Side-chain swaps in a minibinder for ribosome hibernation promoting factor

The target is ribosome hibernation promoting factor: MPIQHREMFVQIEINYRNMDKTDAINAHIEQELEAAIGRFADRLTRVEVHLSDENAGKSGPDDKRVMFEARPRGMDPLVVEAKDEDMYKAISDAAGKLRRILTTRFEKADAF

The starting binder is: GEFEHVEFPARPGYVAFVFLGFDDDVLYANSYVVDPDLGVGRLAGKYRFDPDTEEFTLVERFVPKFIPTDDNFDELRRLARQVRRRAERRKAQ

Modelled complex:
């Protein structure tokens, strides 16, 4: 396993609600966040991740929820939310929302 | 670290998500007003929890307005106690 030279100095904290913690989901979150916002890591202090199964023990569409709370340095923090029946899809969707919003916010700030 | 969230009604068509979490051993509540169709929220307020008095003190200005009710703060206090108990148990192991 190669040593990771790129350090994501963003502190990622993950909370599971109504579901069991797994290393696979943790790894997917870290991979998706690195791909989506890794280039902004030194401009963020922390990302908090909230995962939940909204229909614990009951099937239904959009029963997995992912929320990211991101804290950009010197700017107001923000939250994104996504739901899907597939937790991996919900994570990817939320990461995409976070990428879009942070990209726009930082590009506007960098224009001056 | 130990953290939780709770949802309260905000203005019509919007919800407030309040996230309880630690920053340097101090428990904070960050509230966000979220448009549920877009899945995007903006910070409405940040509160610091005093474990001795169990009171929340506003730390940071609101841009989108959400003012927790007394009942909202009662629930936040119950969650803050829960989050702090979990954090203390984890440190004891």
């Amino acid at each position: 396993m190669p040593i990771q030279h790129r350090e994501m100095f963003v502190q990622i904290e993950i909370n599971y609600r109504n579901m069991d913690k797994t290393d696979a989901i943790n790894a997917h979150i870290e991979q998706e966040l690195e791909a989506a916002i890794g280039r902004f890591a030194d401009r963020l202090t922390r990302v908090e991740v909230h995962l939940s199964d909204e229909n614990a023990g009951k099937s239904g569409p959009d029963d997995k929820r992912v929320m990211f709370e991101a804290r950009p340095r010197g700017m107001d923090p923000l939250v994104v939310e996504a739901k899907d029946e597939d937790m991996y899809k919900a994570i990817s969707d939320a990461a995409g929302k976070l990428r879009r919003i942070l990209t726009t916010r930082f590009e506007k700030a960098d224009a001056f | 670290g130990e953290f939780e969230h709770v949802e309260f009604p905000a203005r019509p068509g919007y919800v407030a998500f309040v996230f309880l979490g630690f920053d340097d051993d101090v428990l904070y509540a960050n509230s966000y007003v979220v448009d549920p169709d877009l899945g995007v929220g903006r910070l409405a307020g940040k509160y610091r929890f005093d474990p001795d008095t169990e009171e929340f003190t506003l730390v940071e200005r609101f841009v989108p307005k959400f003012i927790p009710t007394d009942d909202n703060f009662d629930e936040l206090r119950r969650l803050a106690r829960q989050v702090r108990r979990r954090a203390e148990r984890r440190k004891a192991q």

Every structure and outcome here reflects how a predictive model sees the interface, and none is a laboratory measurement.

Gly1Arg/Phe17Tyr/Gly39Met, made in the starting binder, is predicted to impair binding severely. Beforehand, binder Phe17 rests against target Arg65, Met67 and Glu81, and binder Gly39 pairs its backbone with Glu81, while Gly1 has no steady partner. The model cannot place the variant reliably, so its contacts are unknown. The start remains the running best.

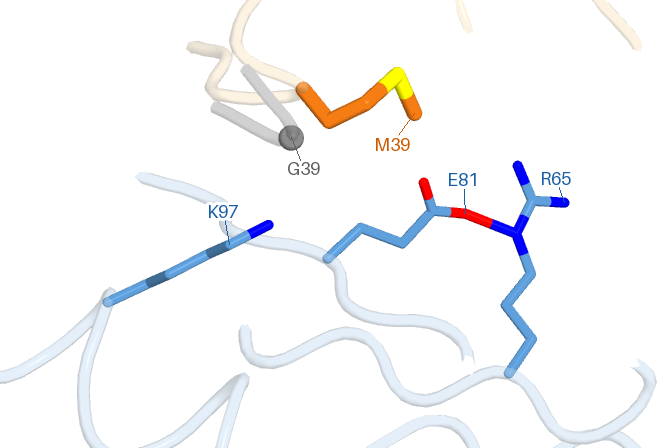
Gly39Met beside target Arg65, Glu81 and Lys97, with the old side chain in gray, the new one in orange and target residues in blue. Each close-up shows one of several predicted models, with close polar atoms joined by dashes; the description keeps to bonds found in a majority of the models.

With Leu38Lys/Gly39Lys, predicted affinity falls. The original residues use their backbones to hydrogen-bond with target Lys97 and Glu81, respectively. A lysine might attract Glu81, but it might also repel Lys97 or crowd the paired strands, and the modelled complex is too uncertain to tell.

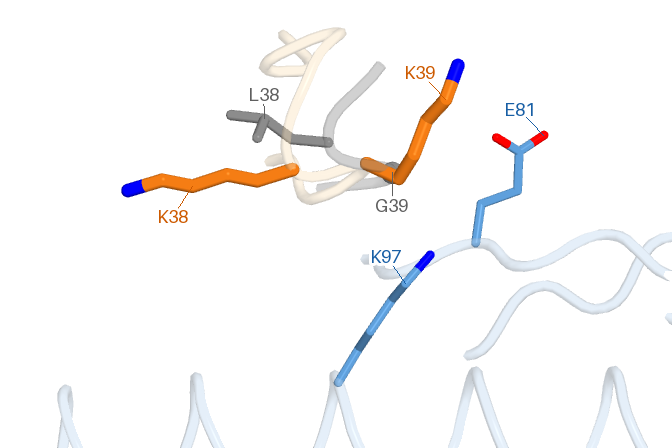
Leu38Lys/Gly39Lys with target Glu81 and Lys97.

Phe3Val/Tyr32His/Val40Asn is far less likely to bind, by the model. In the running best, Phe3 lies against target Glu13, Ile14, Asn15 and His50. Binder Tyr32 hydrogen-bonds to target Glu69 and covers Pro77, Leu78 and Val79, while binder Val40 meets target Ile101. No dependable arrangement emerges, perhaps because so much nonpolar surface disappears at once.

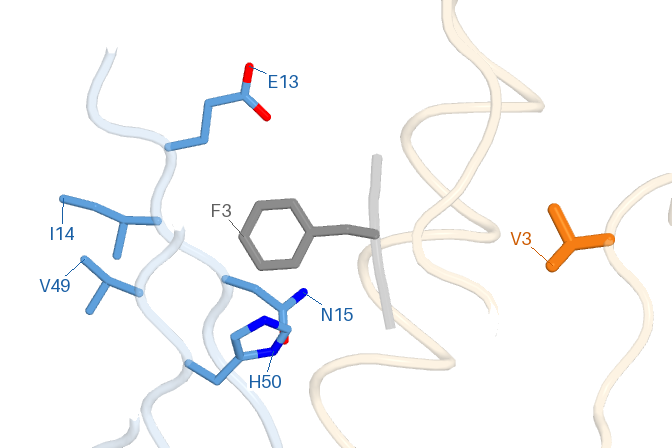
Phe3Val, laid onto the earlier pose, near target Glu13, Ile14, Asn15 and His50.

Predicted affinity is much lower for Phe3Gln/Tyr32Asn/Leu43Ile. Amides replace the same aromatic rings, and the binder leucine touching target Pro77 becomes an isomer that branches closer to the backbone. Losing the rings is a plausible cause, but the binder's placement is uncertain and the swaps cannot be separated.

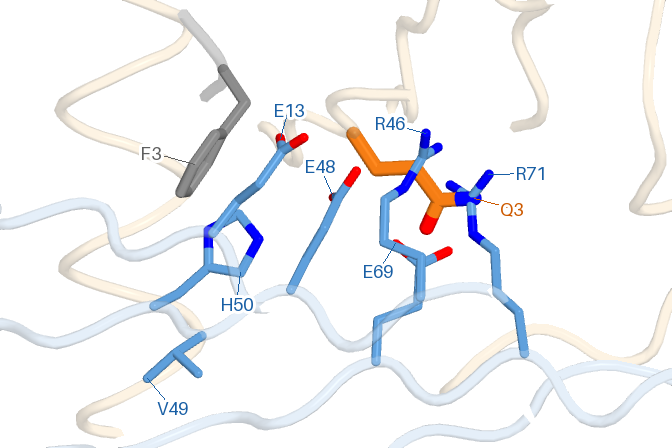
Phe3Gln, laid onto the earlier pose, near target Glu13, Glu48 and His50.

Phe3Thr/Gly39Ile/Val40Trp sharply lowers predicted affinity. It removes the ring beside target His50 and adds bulk to the binder strand running past target Glu81 and Ile101. Lost packing or new crowding could be responsible, though the model offers no trustworthy complex to inspect.

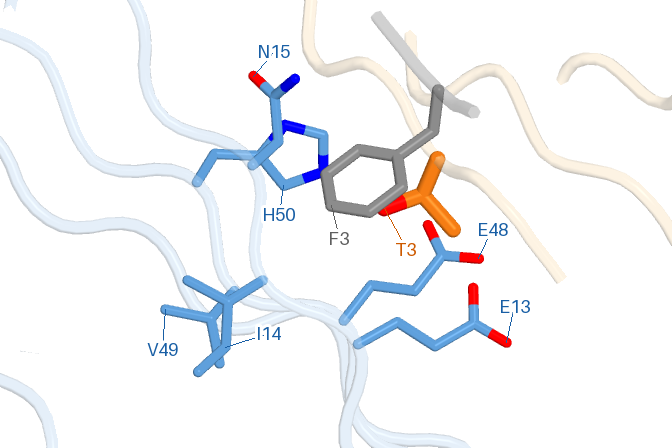
Phe3Thr, laid onto the earlier pose, near target Glu13, Asn15 and His50.

Phe19Ile/Val63Ala is predicted to improve binding greatly and becomes the running best. Binder Phe19 touches target His50, Met67, Glu69 and Val79, whereas the smaller Ile19 settles on His50 and Met67. Binder Ala63 only grazes target Asp76, where valine had no steady contact. Elsewhere, binder Leu43 gains a backbone hydrogen bond with target Pro77, and binder Phe62 comes to rest on that proline. Trimming these side chains may let the surfaces seat more closely, although neither swap is tested alone.

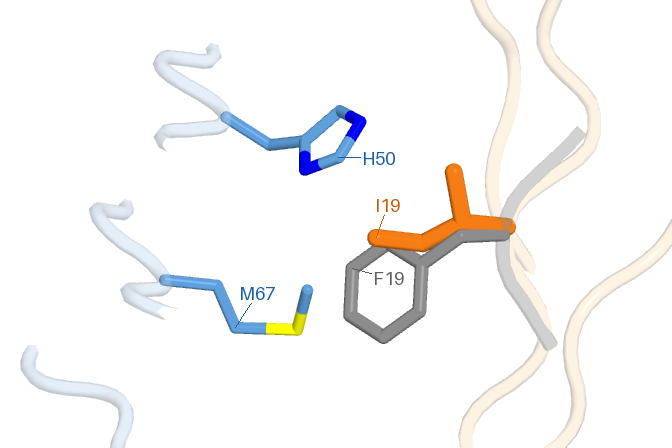
Phe19Ile at target His50 and Met67, with the old binder laid onto the new pose.

Predicted affinity falls steeply with Ile19Thr/Leu38Phe. Binder Thr19 still reaches target His50 but loses Met67, and the backbone bond from binder Leu43 to target Pro77 disappears. Binder Phe38 keeps leucine's backbone bond to target Lys97. Suspicion therefore rests on threonine, a small, polar partner for a methionine.

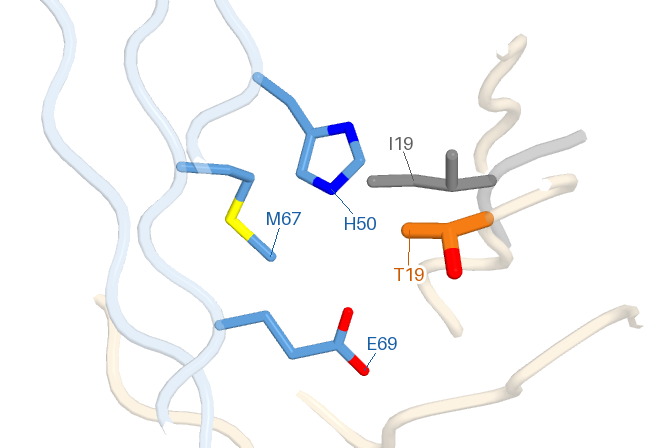
Ile19Thr with target His50, Met67 and Glu69.

Phe3Ser/Phe62Val/Arg86Trp is predicted to bind far more weakly. In the running best, Phe3 spans target Asn15, Tyr16, Arg17, His50 and Leu51, while serine only touches Asn15 and hydrogen-bonds to His50. Binder Val62 keeps target Asp76 but gives up Pro77, and binder Gly1 and His5 lose hydrogen bonds. Removing binder Arg86 from the vicinity of target Arg17 should ease repulsion, but apparently does not compensate.

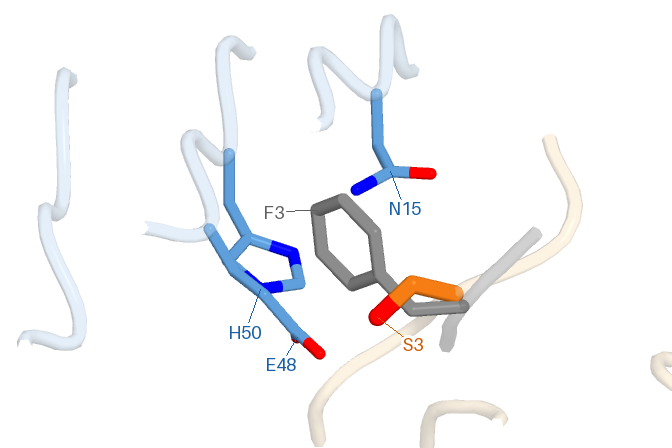
Phe3Ser near target Asn15, Glu48 and His50, with the old binder laid onto the new pose.

For Phe3Leu/Ile19Val/Val40Met, predicted affinity is much lower. Binder Leu3 retains target Asn15, Arg17 and His50 but misses Tyr16 and Leu51. Binder Val19 still meets target His50 and Met67, and Met40 adds target Lys97 to the Ile101 contact. All the replacements are hydrophobic, which suggests that size and shape matter as well as nonpolar character.

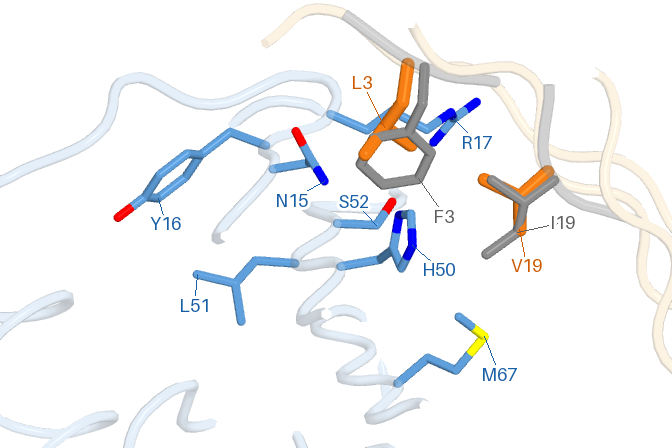
Phe3Leu/Ile19Val with target Asn15, Tyr16, Arg17, His50, Leu51 and Met67.

By the model, Ile19Phe/Leu43Phe/Gln82Arg is far less likely to bind. The restored Phe19 touches target His50 and Met67, as isoleucine does. Binder Phe43 stays against target Pro77 but loses the backbone bond, and Arg82 puts a previously uninvolved binder position near the like charge of target Arg17. Extra bulk may be holding the strands apart, with repulsion adding to the cost.

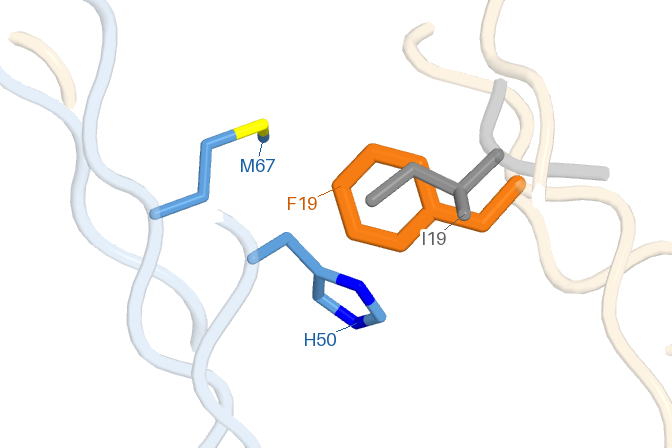
Ile19Phe with target His50 and Met67.

Glu4Gln/His5Phe/Ala63Thr is predicted to impair binding. Binder Gln4 lies against target Arg17 without glutamate's salt bridge. Binder Phe5 spreads over target His50, Ser52, Arg65 and Met67 but cannot make histidine's hydrogen bond to target Glu54. Thr63, like alanine, merely brushes target Asp76. The broader packing seems a poor exchange for the polar links.

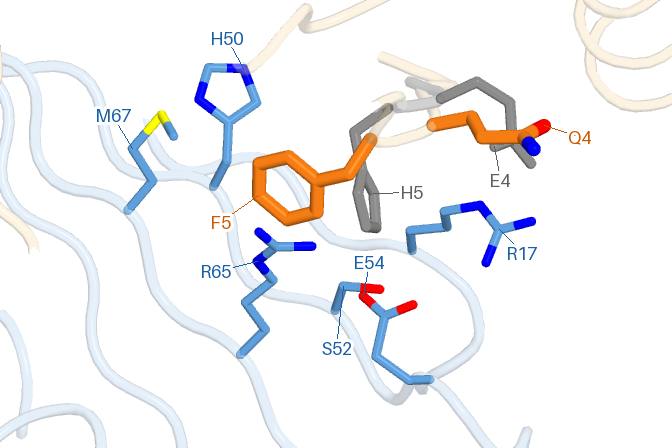
Glu4Gln/His5Phe with target Arg17, His50, Glu54, Arg65 and Met67.

Phe3Gln/Leu43Asp brings a large fall in predicted affinity. It removes the ring lying between target Asn15 and His50 and puts a carboxylate where leucine covered target Pro77, next in sequence to the acidic Asp76. Either change could be costly, but the binder finds no well-defined position from which to judge.

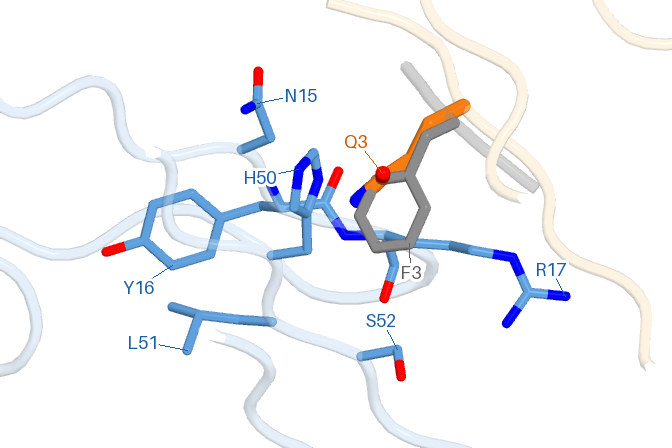
Phe3Gln with target Asn15, Tyr16, Arg17, His50 and Leu51.

With Glu4Asp/His5Trp/Asp23Glu, predicted affinity rises, and this design becomes the running best. Binder Asp4 preserves the salt bridge to target Arg17. Trp5, whose ring carries a hydrogen-bond donor, keeps the bond to target Glu54 while lying against Glu54, Arg65 and Met67. That combination may outweigh the drawbacks: binder Glu23 approaches the like charge of target Glu48, binder Glu7 loses its salt bridge to Arg65, and binder Phe17 leaves Met67.

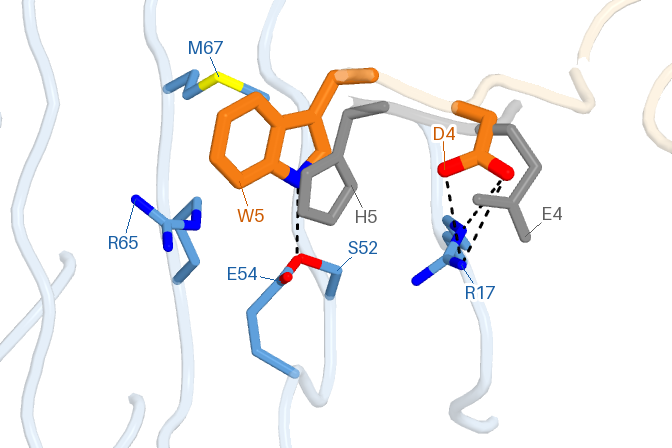
Glu4Asp/His5Trp with target Arg17, Glu54, Arg65 and Met67.

Gly1Leu/Tyr32Met/Gly39Asn is predicted to bind much more weakly. In the running best, the glycines make backbone hydrogen bonds to target Asn15 and Glu81, and Tyr32 bonds to target Glu69 while covering Leu78 and Val79. Methionine has neither tyrosine's ring nor its hydroxyl. The complex is too uncertain to show which change matters.

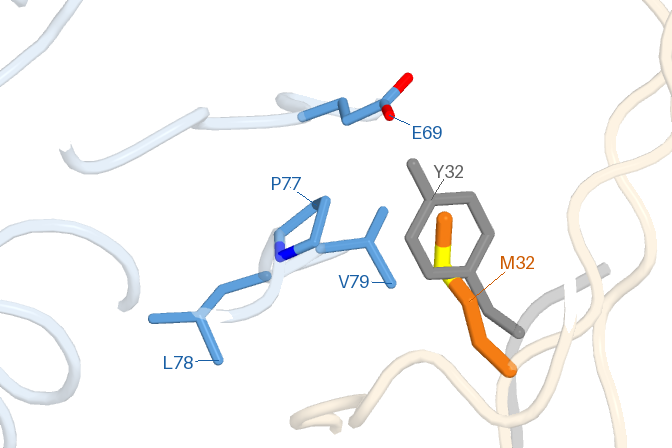
Tyr32Met with target Glu69, Pro77, Leu78 and Val79.

Predicted affinity is lower for Trp5Phe/Asn30Lys/Arg42Val. Binder Phe5 keeps tryptophan's packing partners but lacks the hydrogen bond to target Glu54. Binder Val42 gives up a salt bridge to target Asp76, along with an unfavorable approach to Arg105. Binder Lys30 trades a hydrogen bond to target Glu69 for salt bridges with Glu48 and Glu69, and binder Glu7 regains target Arg65. These ion pairs apparently fail to offset the losses, which include some packing by binder Ile19 and Tyr32.

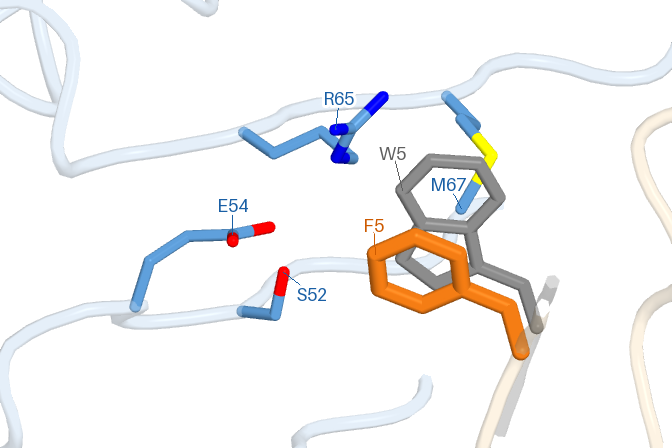
Trp5Phe with target Ser52, Glu54, Arg65 and Met67.

Asp4Glu/Trp5His/Phe17Leu is predicted to bind more tightly and takes over as the running best. Binder Glu4 keeps the salt bridge to target Arg17, His5 hydrogen-bonds to target Glu54 and Arg65, and binder Glu7 recovers Arg65, though near the like charge of target Glu81. Where binder Phe17 touched Glu81, Leu17 rests on target Met67 and Val79, natural partners for an aliphatic chain. Positions 4 and 5 simply return to their earlier residues, so leucine is the likeliest contributor, though it is not isolated.

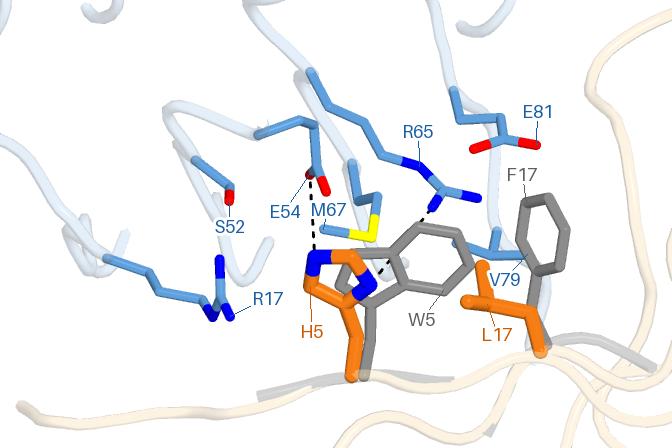
Trp5His/Phe17Leu with target Glu54, Arg65, Met67, Val79 and Glu81.

Gly1Ser/Asn30Met/Gly41Phe is predicted to impair binding greatly. Binder Ser1 moves a backbone bond from target Asn15 to Tyr16, and Met30 abandons the hydrogen bond to target Glu69, only skimming Arg71. Binder Phe41 stays paired with target Val79 and adds packing on Val79 and Glu81. Its bulk may displace its neighbors, since binder Ile19, Tyr32 and Leu38 lose contacts with target Glu69, Leu78 and Lys97, respectively.

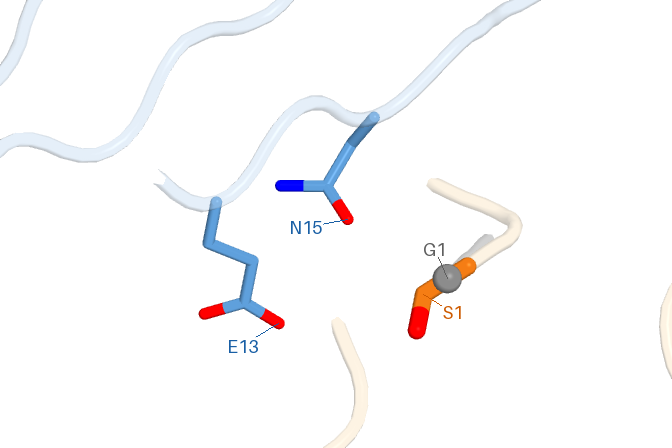
Gly1Ser with target Glu13 and Asn15.

The model finds Gly1Ser/Phe3Gln far less likely to bind. Binder Ser1 loses the backbone bond to target Asn15. Gln3 hydrogen-bonds to that residue's backbone but leaves target Tyr16, Arg17, His50, Leu51 and Met67. Binder Ile19, Asn30 and Tyr32 also lose contacts, suggesting that the ring helps steady the wider interface.

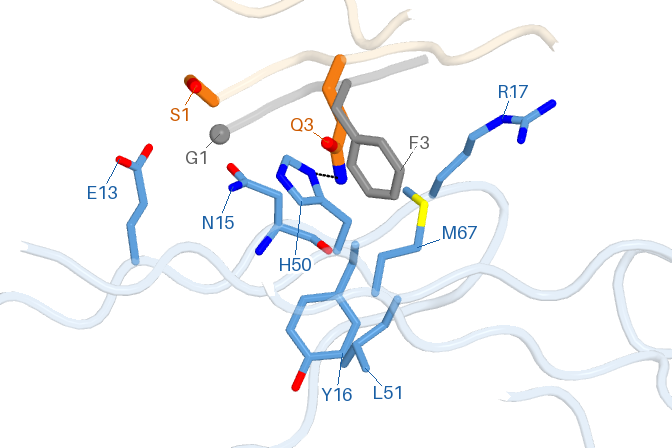
Gly1Ser/Phe3Gln with target Asn15, Tyr16, Arg17, His50, Leu51 and Met67.

Predicted affinity falls sharply with Glu4Lys/His5Asp/Glu7Asp. Binder Lys4 and Asp7 lose the salt bridges to target Arg17 and Arg65, plausibly through reversed charge and shorter reach. Binder Asp5 pairs with Arg65 but no longer bonds to target Glu54. The binder shifts, and although its Glu2 and Glu23 find target Arg17 and Arg71, its Phe3 slips off target Asn15, Tyr16 and Leu51.

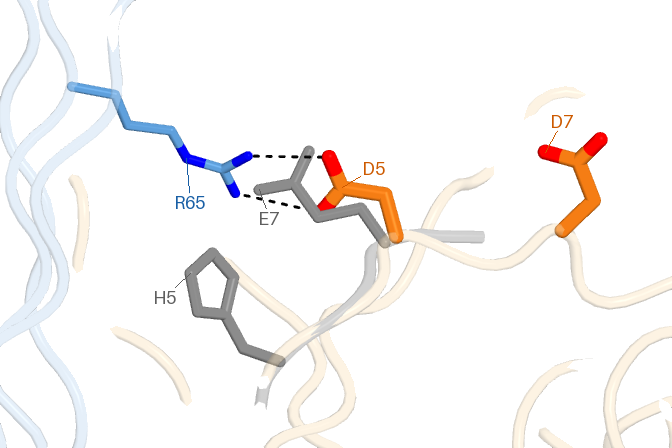
His5Asp/Glu7Asp near target Arg65, with the old binder laid onto the new pose.

The best design overall carries Phe17Leu/Phe19Ile/Asp23Glu/Val63Ala relative to the start, with much higher predicted affinity and a confidently modelled interface. Its sequence is: GEFEHVEFPARPGYVALVILGFEDDVLYANSYVVDPDLGVGRLAGKYRFDPDTEEFTLVERFAPKFIPTDDNFDELRRLARQVRRRAERRKAQ

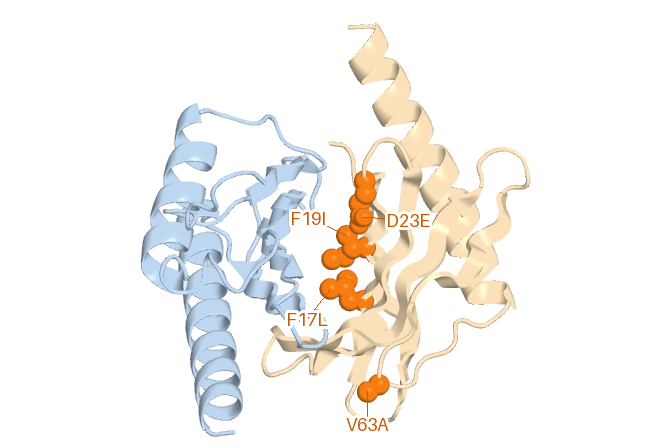
The whole final complex, with the target in pale blue, the binder in pale orange and side chains that differ from the start as orange spheres.

Because the swaps always come in groups, the preferences of single positions are inferences. The predictions favor a binder strand that pairs with the target's backbone, with Gly39, Gly41 and Leu43 facing target Glu81, Val79 and Pro77. Every design that replaces one of these residues fares worse. Around target Met67, the predictions favor medium-sized aliphatic side chains, leucine at binder position 17 and isoleucine at 19. Designs with a ring at either site, or with valine or threonine at 19, rank below the best.

The favored aromatic residues are binder Phe3, spread from target Asn15 to His50, and binder Tyr32, which joins packing to a hydrogen bond with target Glu69. Smaller or more polar substitutes consistently accompany large predicted losses. Binder Asn30 and Phe62 lend support at target Glu69 and Pro77.

Among the polar contacts, the predictions favor an acid at binder position 4 for target Arg17 and a hydrogen-bonding ring, histidine or tryptophan, at position 5 for target Glu54. The salt bridge from binder Glu7 to target Arg65 appears more dispensable. They disfavor positive charge near Arg17, added bulk on the pairing strand, and new salt bridges gained at the expense of the central packing.